The binder covered a stretch of β-sheet on the RNA-binding protein Hfq from an unclassified cyanobacterium, along with a neighboring loop and the start of a short helix. This surface offered an exposed strand edge for backbone pairing, flanked on both sides by hydrophobic side chains and a few charged ones.

Target sequence: MELSPGIPSVRQLQAIIREQRLIELKLVVGEVLKGQLVWQDNLFLNLRSEGQSYMVSRLAIAYIQLL

Starting design, a 91-residue minibinder: SGKSSLDYARETAVATIEEYLEAGASKEEVIKALKAFKKLFKRAGSVPVPEGASPKEAKRLWKKYLKEVDKIFDKGIKKVKKIFKEKEKAS

A model of the two together, with the target as the first chain:
Amino acid sequence: MELSPGIPSVRQLQAIIREQRLIELKLVVGEVLKGQLVWQDNLFLNLRSEGQSYMVSRLAIAYIQLL
Amino acid sequence: SGKSSLDYARETAVATIEEYLEAGASKEEVIKALKAFKKLFKRAGSVPVPEGASPKEAKRLWKKYLKEVDKIFDKGIKKVKKIFKEKEKAS
Repeated sequence: MELSPGIPSVRQLQAIIREQRLIELKLVVGEVLKGQLVWQDNLFLNLRSEGQSYMVSRLAIAYIQLL
Repeated sequence: SGKSSLDYARETAVATIEEYLEAGASKEEVIKALKAFKKLFKRAGSVPVPEGASPKEAKRLWKKYLKEVDKIFDKGIKKVKKIFKEKEKAS
């Protein structure tokens, strides 16, 4: 697990957004998304992957890994 | 790339029915499992949105995703009821 167990901090995610870091999101339902975070709010993350954006529930995230 | 959350929902509905029936589960057990997975996918998933979509448009598409999850699992539940009705006729 690349971030702390539980909900990643807003500060950590904002730094990832600001620095345009490439990340991998593994979702509890099995889906894997790789890309760059565009924005966040209290319920969702927005990820850009290969020209497509995704609305991702924060509750769906099993782990985030910096690539 | 890869499978979307809706793709996983569709696969989960099929696999749940097949695996539970193979294990000899009752109609009620299969339906309970499908309802539990419906709840999981409705709270935890992702949906594609147009690049540049506003948060309002993105949340509208999230609500559409919830309706698609309902359709998937409700169809699965109907299929299970039909399967067990046919088993009663064959016995």

All structures and outcomes here were computed rather than measured, so every effect on binding is a prediction.

In the starting model, binder residues Gly45 to Val49 ran alongside target Ser53 to Ser57, joined to them by backbone hydrogen bonds. On one side, binder Tyr8 and Phe41 rested on target Val29. On the other, binder Ala58 met target Met55, and binder Trp62 met target Phe44. Each mutant was built from, and compared with, the best design so far, called the incumbent.

The first mutant carried aspartate in place of Pro48, serine in place of Val49 and aspartate in place of Trp62, and it ranked far worse. Pro48 had lain against target Gln52 and Tyr54, Val49 against target Ser53 and Met55, and Trp62 against target Phe44 and Ser57. The mutant could not be placed reliably, perhaps because so much nonpolar surface had become polar.

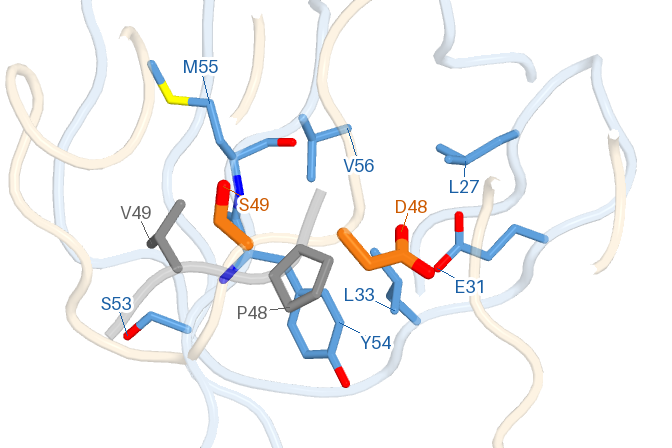
Serine in place of Val49 and aspartate in place of Pro48, overlaid on the earlier pose, with old side chains gray, new ones orange and target residues, including Ser53, Tyr54 and Met55, blue. Dashes in these pictures mark polar contacts in a single prediction; the text goes by what most predictions agree on, which may be fewer bonds.

Tyrosine in place of Ser1 was predicted to be neutral and was not kept. The serine had only grazed target Val32, Glu50 and Tyr54, and the larger ring found no lasting partner.

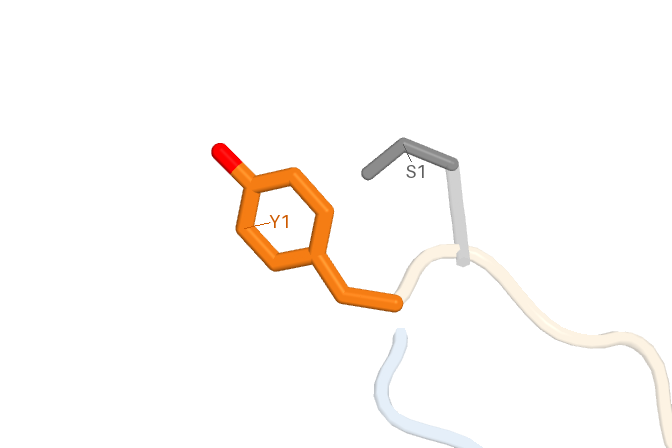
Tyrosine in place of Ser1, with the old binder overlaid on the new pose and no target residue close enough to draw.

With proline in place of Ser5, glutamate in place of Phe41 and lysine in place of Arg43, the predicted effect was strongly negative. Ser5 had hydrogen-bonded to target Glu31, Phe41 had covered target Val29, and the Arg43 backbone had bonded to target Ser57. No dependable pose emerged. Proline can disturb a helix and a carboxylate is a poor neighbor for valine, but neither was tested alone.

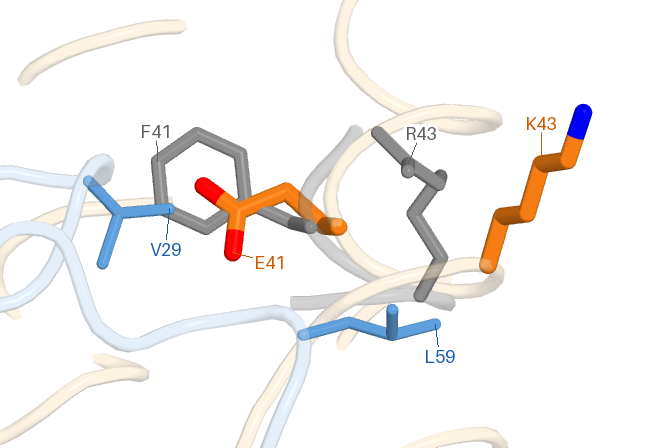
Lysine in place of Arg43 and glutamate in place of Phe41, overlaid on the earlier pose near target Val29 and Leu59.

A mutant with valine in place of Ser1, glutamate in place of Lys3 and leucine in place of Phe41 was inferior by the score. Its position on the target was uncertain. Lys3 had brushed target Glu31, so the reversed charge may have been repelled, and leucine may have covered target Val29 less well than the ring had.

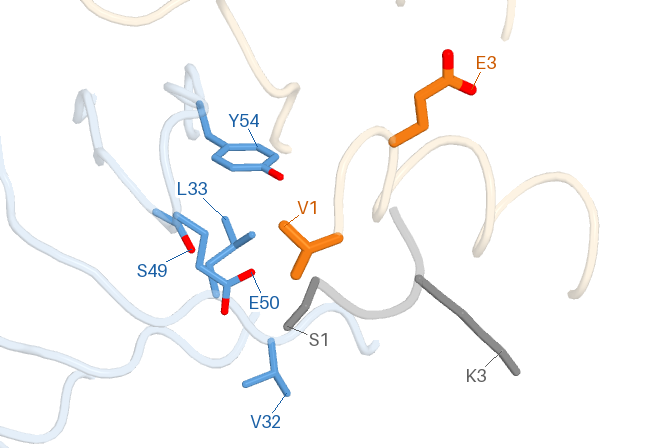
Valine in place of Ser1 and glutamate in place of Lys3, overlaid on the earlier pose near target Val32, Glu50 and Tyr54.

Alanine in place of Ser46, isoleucine in place of Val49 and glutamate in place of Lys75 were together predicted to impair binding. Ala46 still touched target Val56 but lacked the hydroxyl that had bonded to target Glu31, and binder Glu51 stopped packing against target Arg48. Ile49 kept the valine's contacts, and position 75 had no steady ones, making the lost hydrogen bond a plausible but unproven cause.

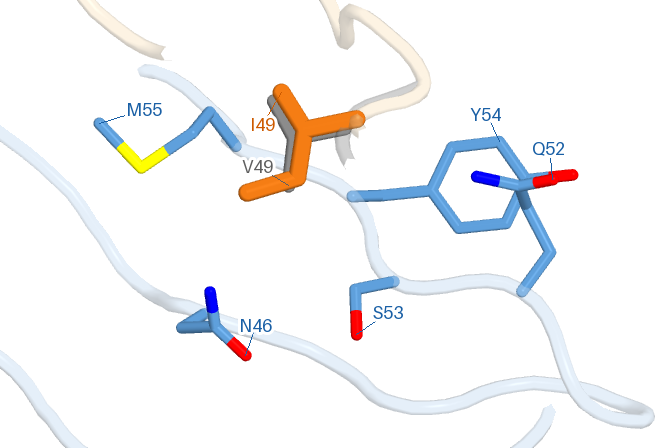
Isoleucine in place of Val49, beside target Gln52, Ser53 and Met55.

Leucine in place of Tyr8, valine in place of Ala44 and alanine in place of Val49 gave a mutant that ranked far worse. Tyr8 had spanned target Val29 to Glu31, bonding to the Gly30 backbone, while Ala44 had sat against target Ala60 and Val49 against target Ser53 and Met55. With no trustworthy pose, lost packing at positions 8 and 49 and crowding at 44 remained only possibilities.

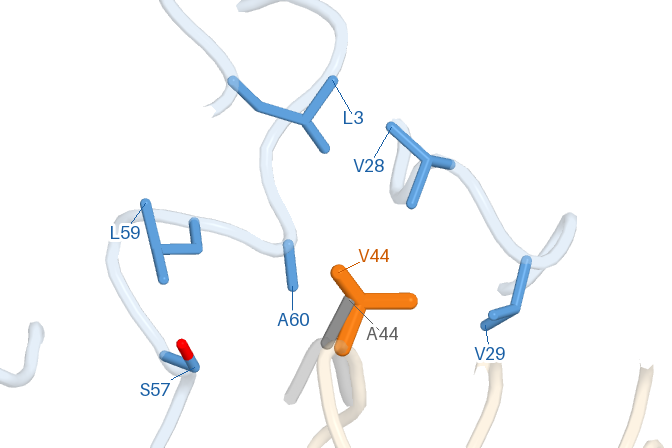
Valine in place of Ala44, near target Val29, Ser57, Leu59 and Ala60.

Leucine in place of Ala58 was predicted to improve binding, and this mutant became the incumbent. From the binder's third helix, alanine had reached only target Met55. Leucine kept that contact and extended to target Trp39, while binder Trp62 also settled against target Met55. The longer nonpolar side chain probably filled out a hydrophobic cluster on this side of the paired strands.

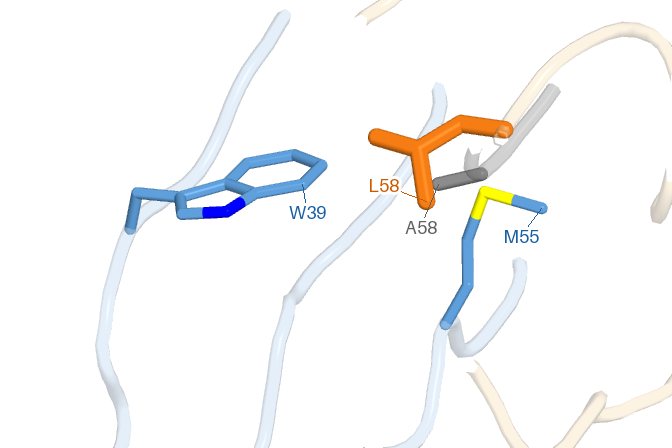
Leucine in place of Ala58, with target Trp39 and Met55.

Threonine in place of Ser5, lysine in place of Pro48 and alanine in place of Glu86 ranked about level with the incumbent, which stayed. Thr5 kept a side-chain hydrogen bond to target Glu31, and Lys48 lay along target Gln52 and Tyr54 as proline had. Position 86 made no lasting contact. Elsewhere, binder Ala44 gained target Leu59 as a neighbor and binder Trp62 lost target Ser57.

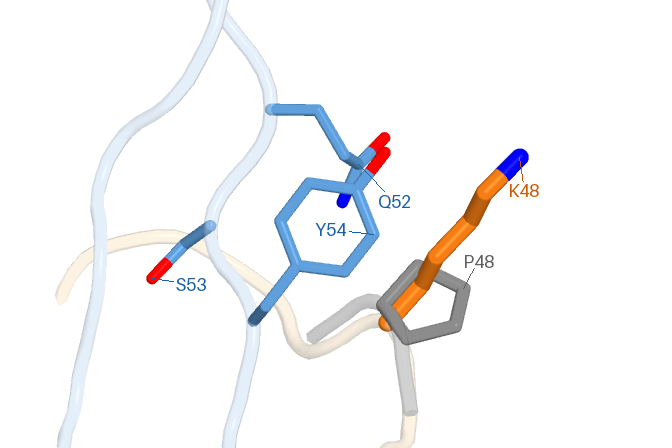
Lysine in place of Pro48, beside target Gln52, Ser53 and Tyr54.

The combination of alanine in place of Ser5, methionine in place of Glu51 and glutamate in place of Leu58 was predicted to be strongly deleterious. Ala5 lost the side-chain bond to target Glu31. Met51 spread over target Arg48 and Gly51 to Ser53, but gave up the salt bridge to the arginine. Glu58 no longer reached target Trp39, and binder Trp62 left target Met55 and Ser57. A charge in the hydrophobic cluster was likely costly, though the polar losses may also have counted.

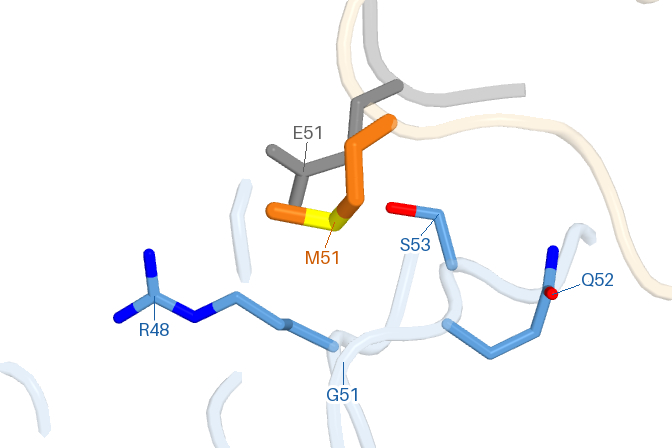
Methionine in place of Glu51, with target Arg48, Gly51, Gln52 and Ser53.

Methionine in place of Phe41, phenylalanine in place of Ser46 and valine in place of Pro48 ranked far better, and all three joined Leu58 in the new incumbent. Phe46, on the binder's strand, traded a hydrogen bond to target Glu31 for broad packing across target Leu27, Glu31, Tyr54 and Val56. Met41 stayed on target Val29, and Val48 kept target Tyr54 but not Gln52. Binder Ser5 lost its bonds to target Glu31, while binder Tyr8 gained one there and released target Gly30. Burial of the new ring was an attractive explanation, although the three effects were not separated.

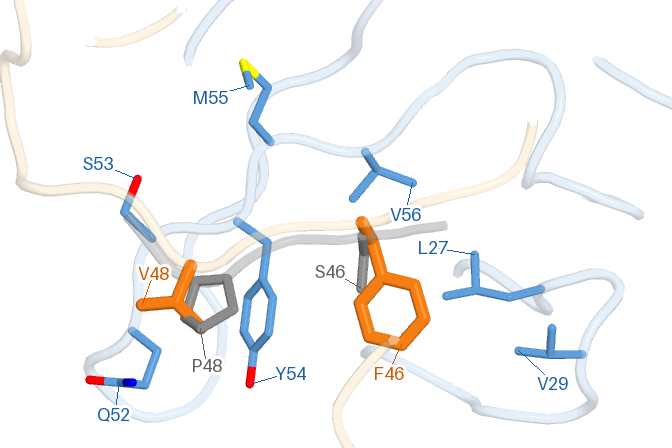
Phenylalanine in place of Ser46 and valine in place of Pro48, near target Leu27, Tyr54 and Val56.

For arginine in place of Ser1, histidine in place of Gly2 and glutamine in place of Val49, the predicted effect was large and negative. Arg1 found no steady partner, and His2 lay against target Glu31 and Leu33. Gln49 gained a hydrogen bond to target Asn46 but lost the valine's contact with target Met55. The new contacts may not have repaid the loss of nonpolar cover.

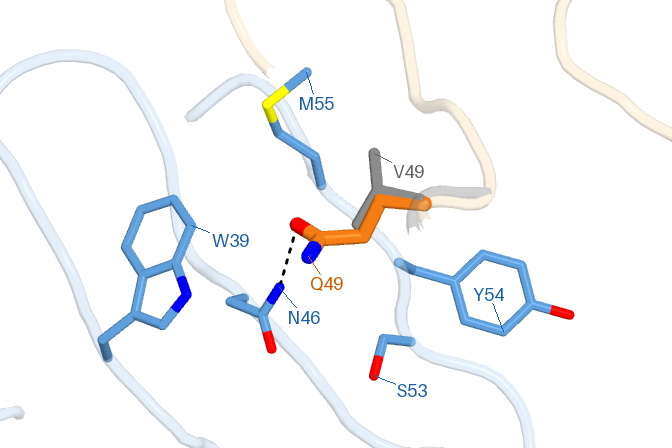
Glutamine in place of Val49, near target Asn46, Ser53 and Met55.

Lysine in place of Arg10 left the ranking essentially unchanged and was not carried forward. This first-helix position kept its positive charge and had no stable contact with the target either way. A new backbone bond from binder Ser1 to target Glu31 made no evident difference.

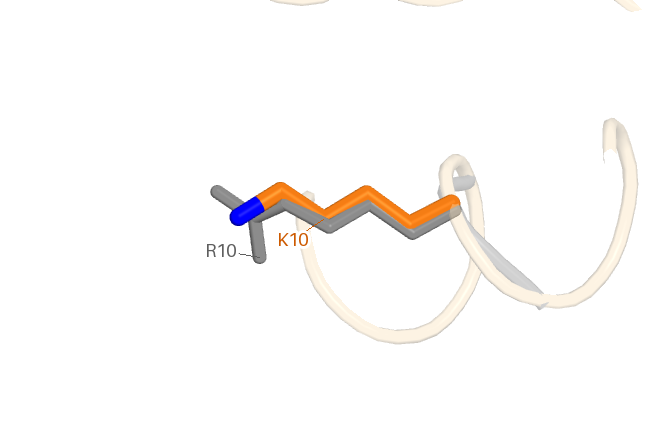
Lysine in place of Arg10, with no target residue near enough to show.

A mutant with glutamine in place of Gly45, isoleucine in place of Val47 and threonine in place of Val48 was far inferior by the score. The backbone bonds to target Ser57 and Met55 survived, and Ile47 added packing on that methionine, but Thr48 only skimmed target Tyr54, where valine had rested. These modest changes did not fully explain so large a drop.

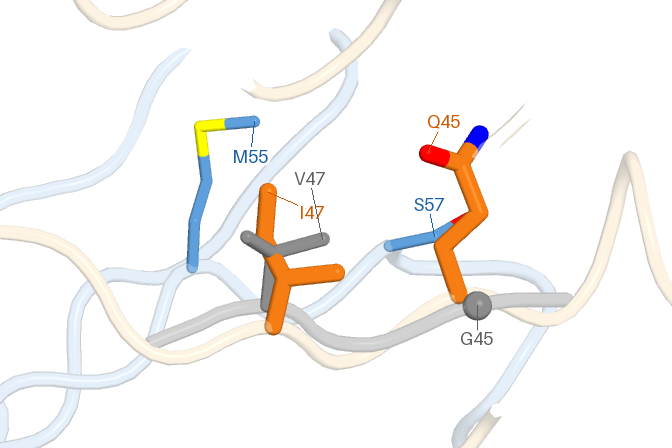
Glutamine in place of Gly45 and isoleucine in place of Val47, with target Met55 and Ser57.

Aspartate in place of Pro50, threonine in place of Glu51 and aspartate in place of Trp62 were predicted to impair binding severely. No reliable complex was obtained. Pro50 had scarcely met the target, but Glu51 had formed the salt bridge to target Arg48 and Trp62 had covered target Phe44 and Met55. Both mutants with Asp62 fared badly, suggesting that the indole mattered, although each carried other substitutions.

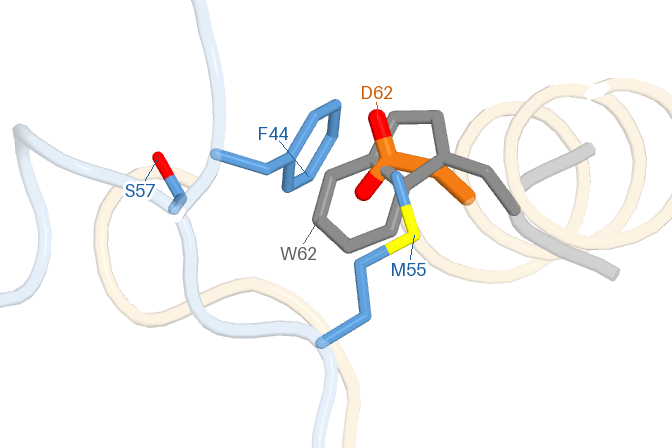
Aspartate in place of Trp62, near target Phe44, Met55 and Ser57.

Leucine in place of Phe46 ranked far worse. The ring had touched target Leu27, Glu31, Tyr54 and Val56, and this substitution alone left the binder's placement uncertain. Hydrophobicity was apparently not enough, and branched leucine may have fitted poorly where a flat ring could lie. Earlier designs had held a pose with serine or alanine here, so smaller size alone was an incomplete explanation.

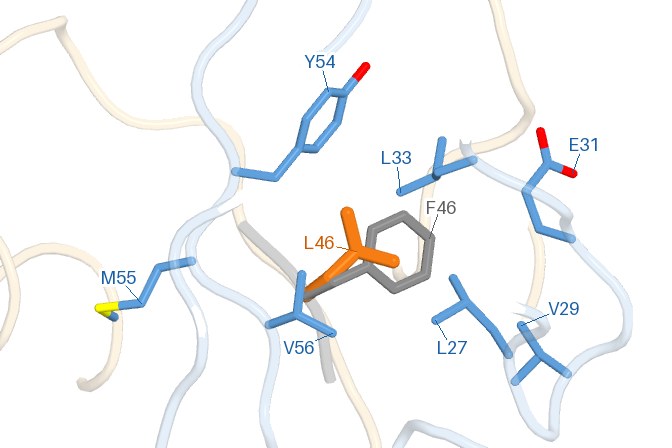
Leucine in place of Phe46, among target Leu27, Glu31, Tyr54 and Val56.

Leucine in place of Lys3 was predicted to be deleterious. Near the binder's N-terminus, a backbone hydrogen bond to target Glu31 gave way to simple packing. Binder Phe46 also lost touch with that glutamate, although binder Val47 gained packing on target Met55. Lysine probably suited the acidic neighbor better than a nonpolar side chain did.

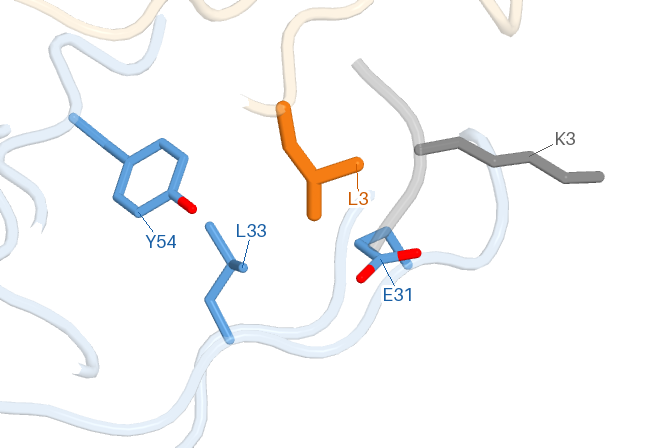
Leucine in place of Lys3, with the old binder overlaid on the new pose, near target Glu31, Leu33 and Tyr54.

With isoleucine in place of Val49, the predicted effect was neutral, and valine stayed. Isoleucine preserved the backbone bond to target Ser53 and the packing on target Ser53 and Met55, and also touched target Tyr54. This tolerance suggested that the earlier loss with Ile49 had come from the accompanying substitutions.

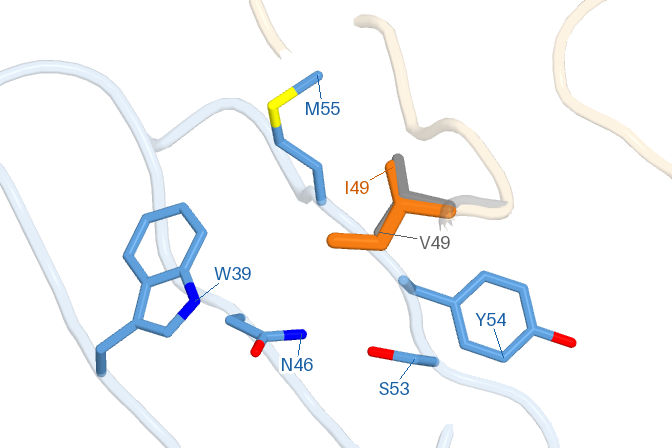
Isoleucine in place of Val49, near target Ser53, Tyr54 and Met55.

Lysine in place of Met41, leucine in place of Phe46 and arginine in place of Glu51 made a mutant far inferior by the score. It had no convincing pose. Leu46 had already been very costly alone, so any further harm from putting a charge beside target Val29, or an arginine opposite target Arg48, could not be judged.

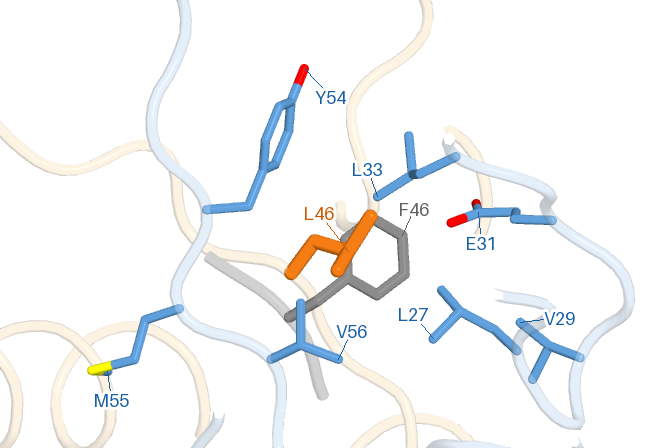
Leucine in place of Phe46, with target Leu27, Val29, Tyr54 and Val56.

Glutamate in place of Tyr8 was predicted to impair binding greatly. Tyrosine had rested on target Val29 and Glu31 and hydrogen-bonded to both the backbone and side chain of the latter. Glu8 retained only the contact with target Val29, and binder Phe46 also parted from target Glu31. New packing by binder Ala44 and Val47 did not compensate. Loss of the ring and its bonds, together with repulsion between carboxylates, was the likely reason.

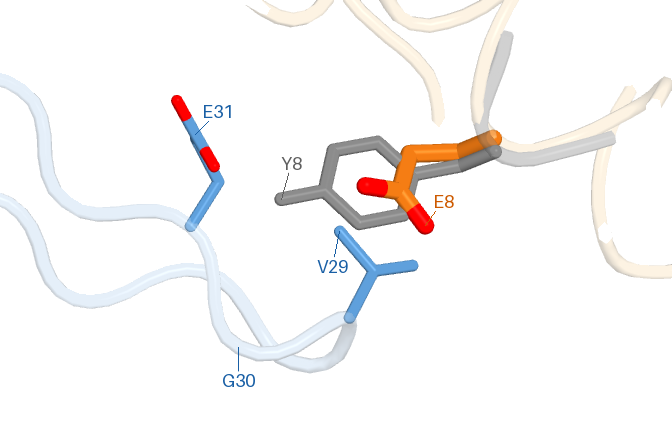
Glutamate in place of Tyr8, beside target Val29, Gly30 and Glu31.

The best design overall carried methionine in place of Phe41, phenylalanine in place of Ser46, valine in place of Pro48 and leucine in place of Ala58. It ranked far better than the start, and its interface was predicted with confidence.

Final sequence: SGKSSLDYARETAVATIEEYLEAGASKEEVIKALKAFKKLMKRAGFVVVPEGASPKELKRLWKKYLKEVDKIFDKGIKKVKKIFKEKEKAS

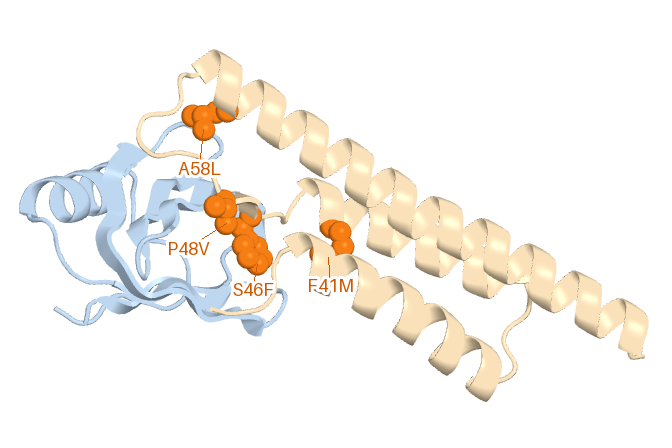
The whole final complex, with the target pale blue, the binder pale orange and the side chains that differ from the start as orange spheres.

The predictions favored a binder that paired its backbone, through positions 45, 47 and 49, with target Ser57, Met55 and Ser53, and covered the nonpolar surface on both sides. On one side, they preferred phenylalanine at 46 over target Leu27, Tyr54 and Val56, with tyrosine at 8 against target Val29 and Glu31. Methionine at 41 and valine at 48 completed that face, although position 48 had also tolerated lysine. On the other side, they preferred leucine at 58 reaching target Trp39 and Met55, valine or isoleucine at 49 and, on less direct evidence, tryptophan at 62 over target Phe44. At the rim, they favored keeping lysine at 3 near target Glu31 and, less certainly, glutamate at 51 opposite target Arg48.

They argued against leucine at 46, acidic residues near target Glu31 and, judging from combined substitutions, charges at 41, 58 or 62 and small or polar side chains at 49. Added contacts did not by themselves improve predicted binding. The gains came when larger nonpolar side chains reached hydrophobic target residues while the strand pairing stayed intact.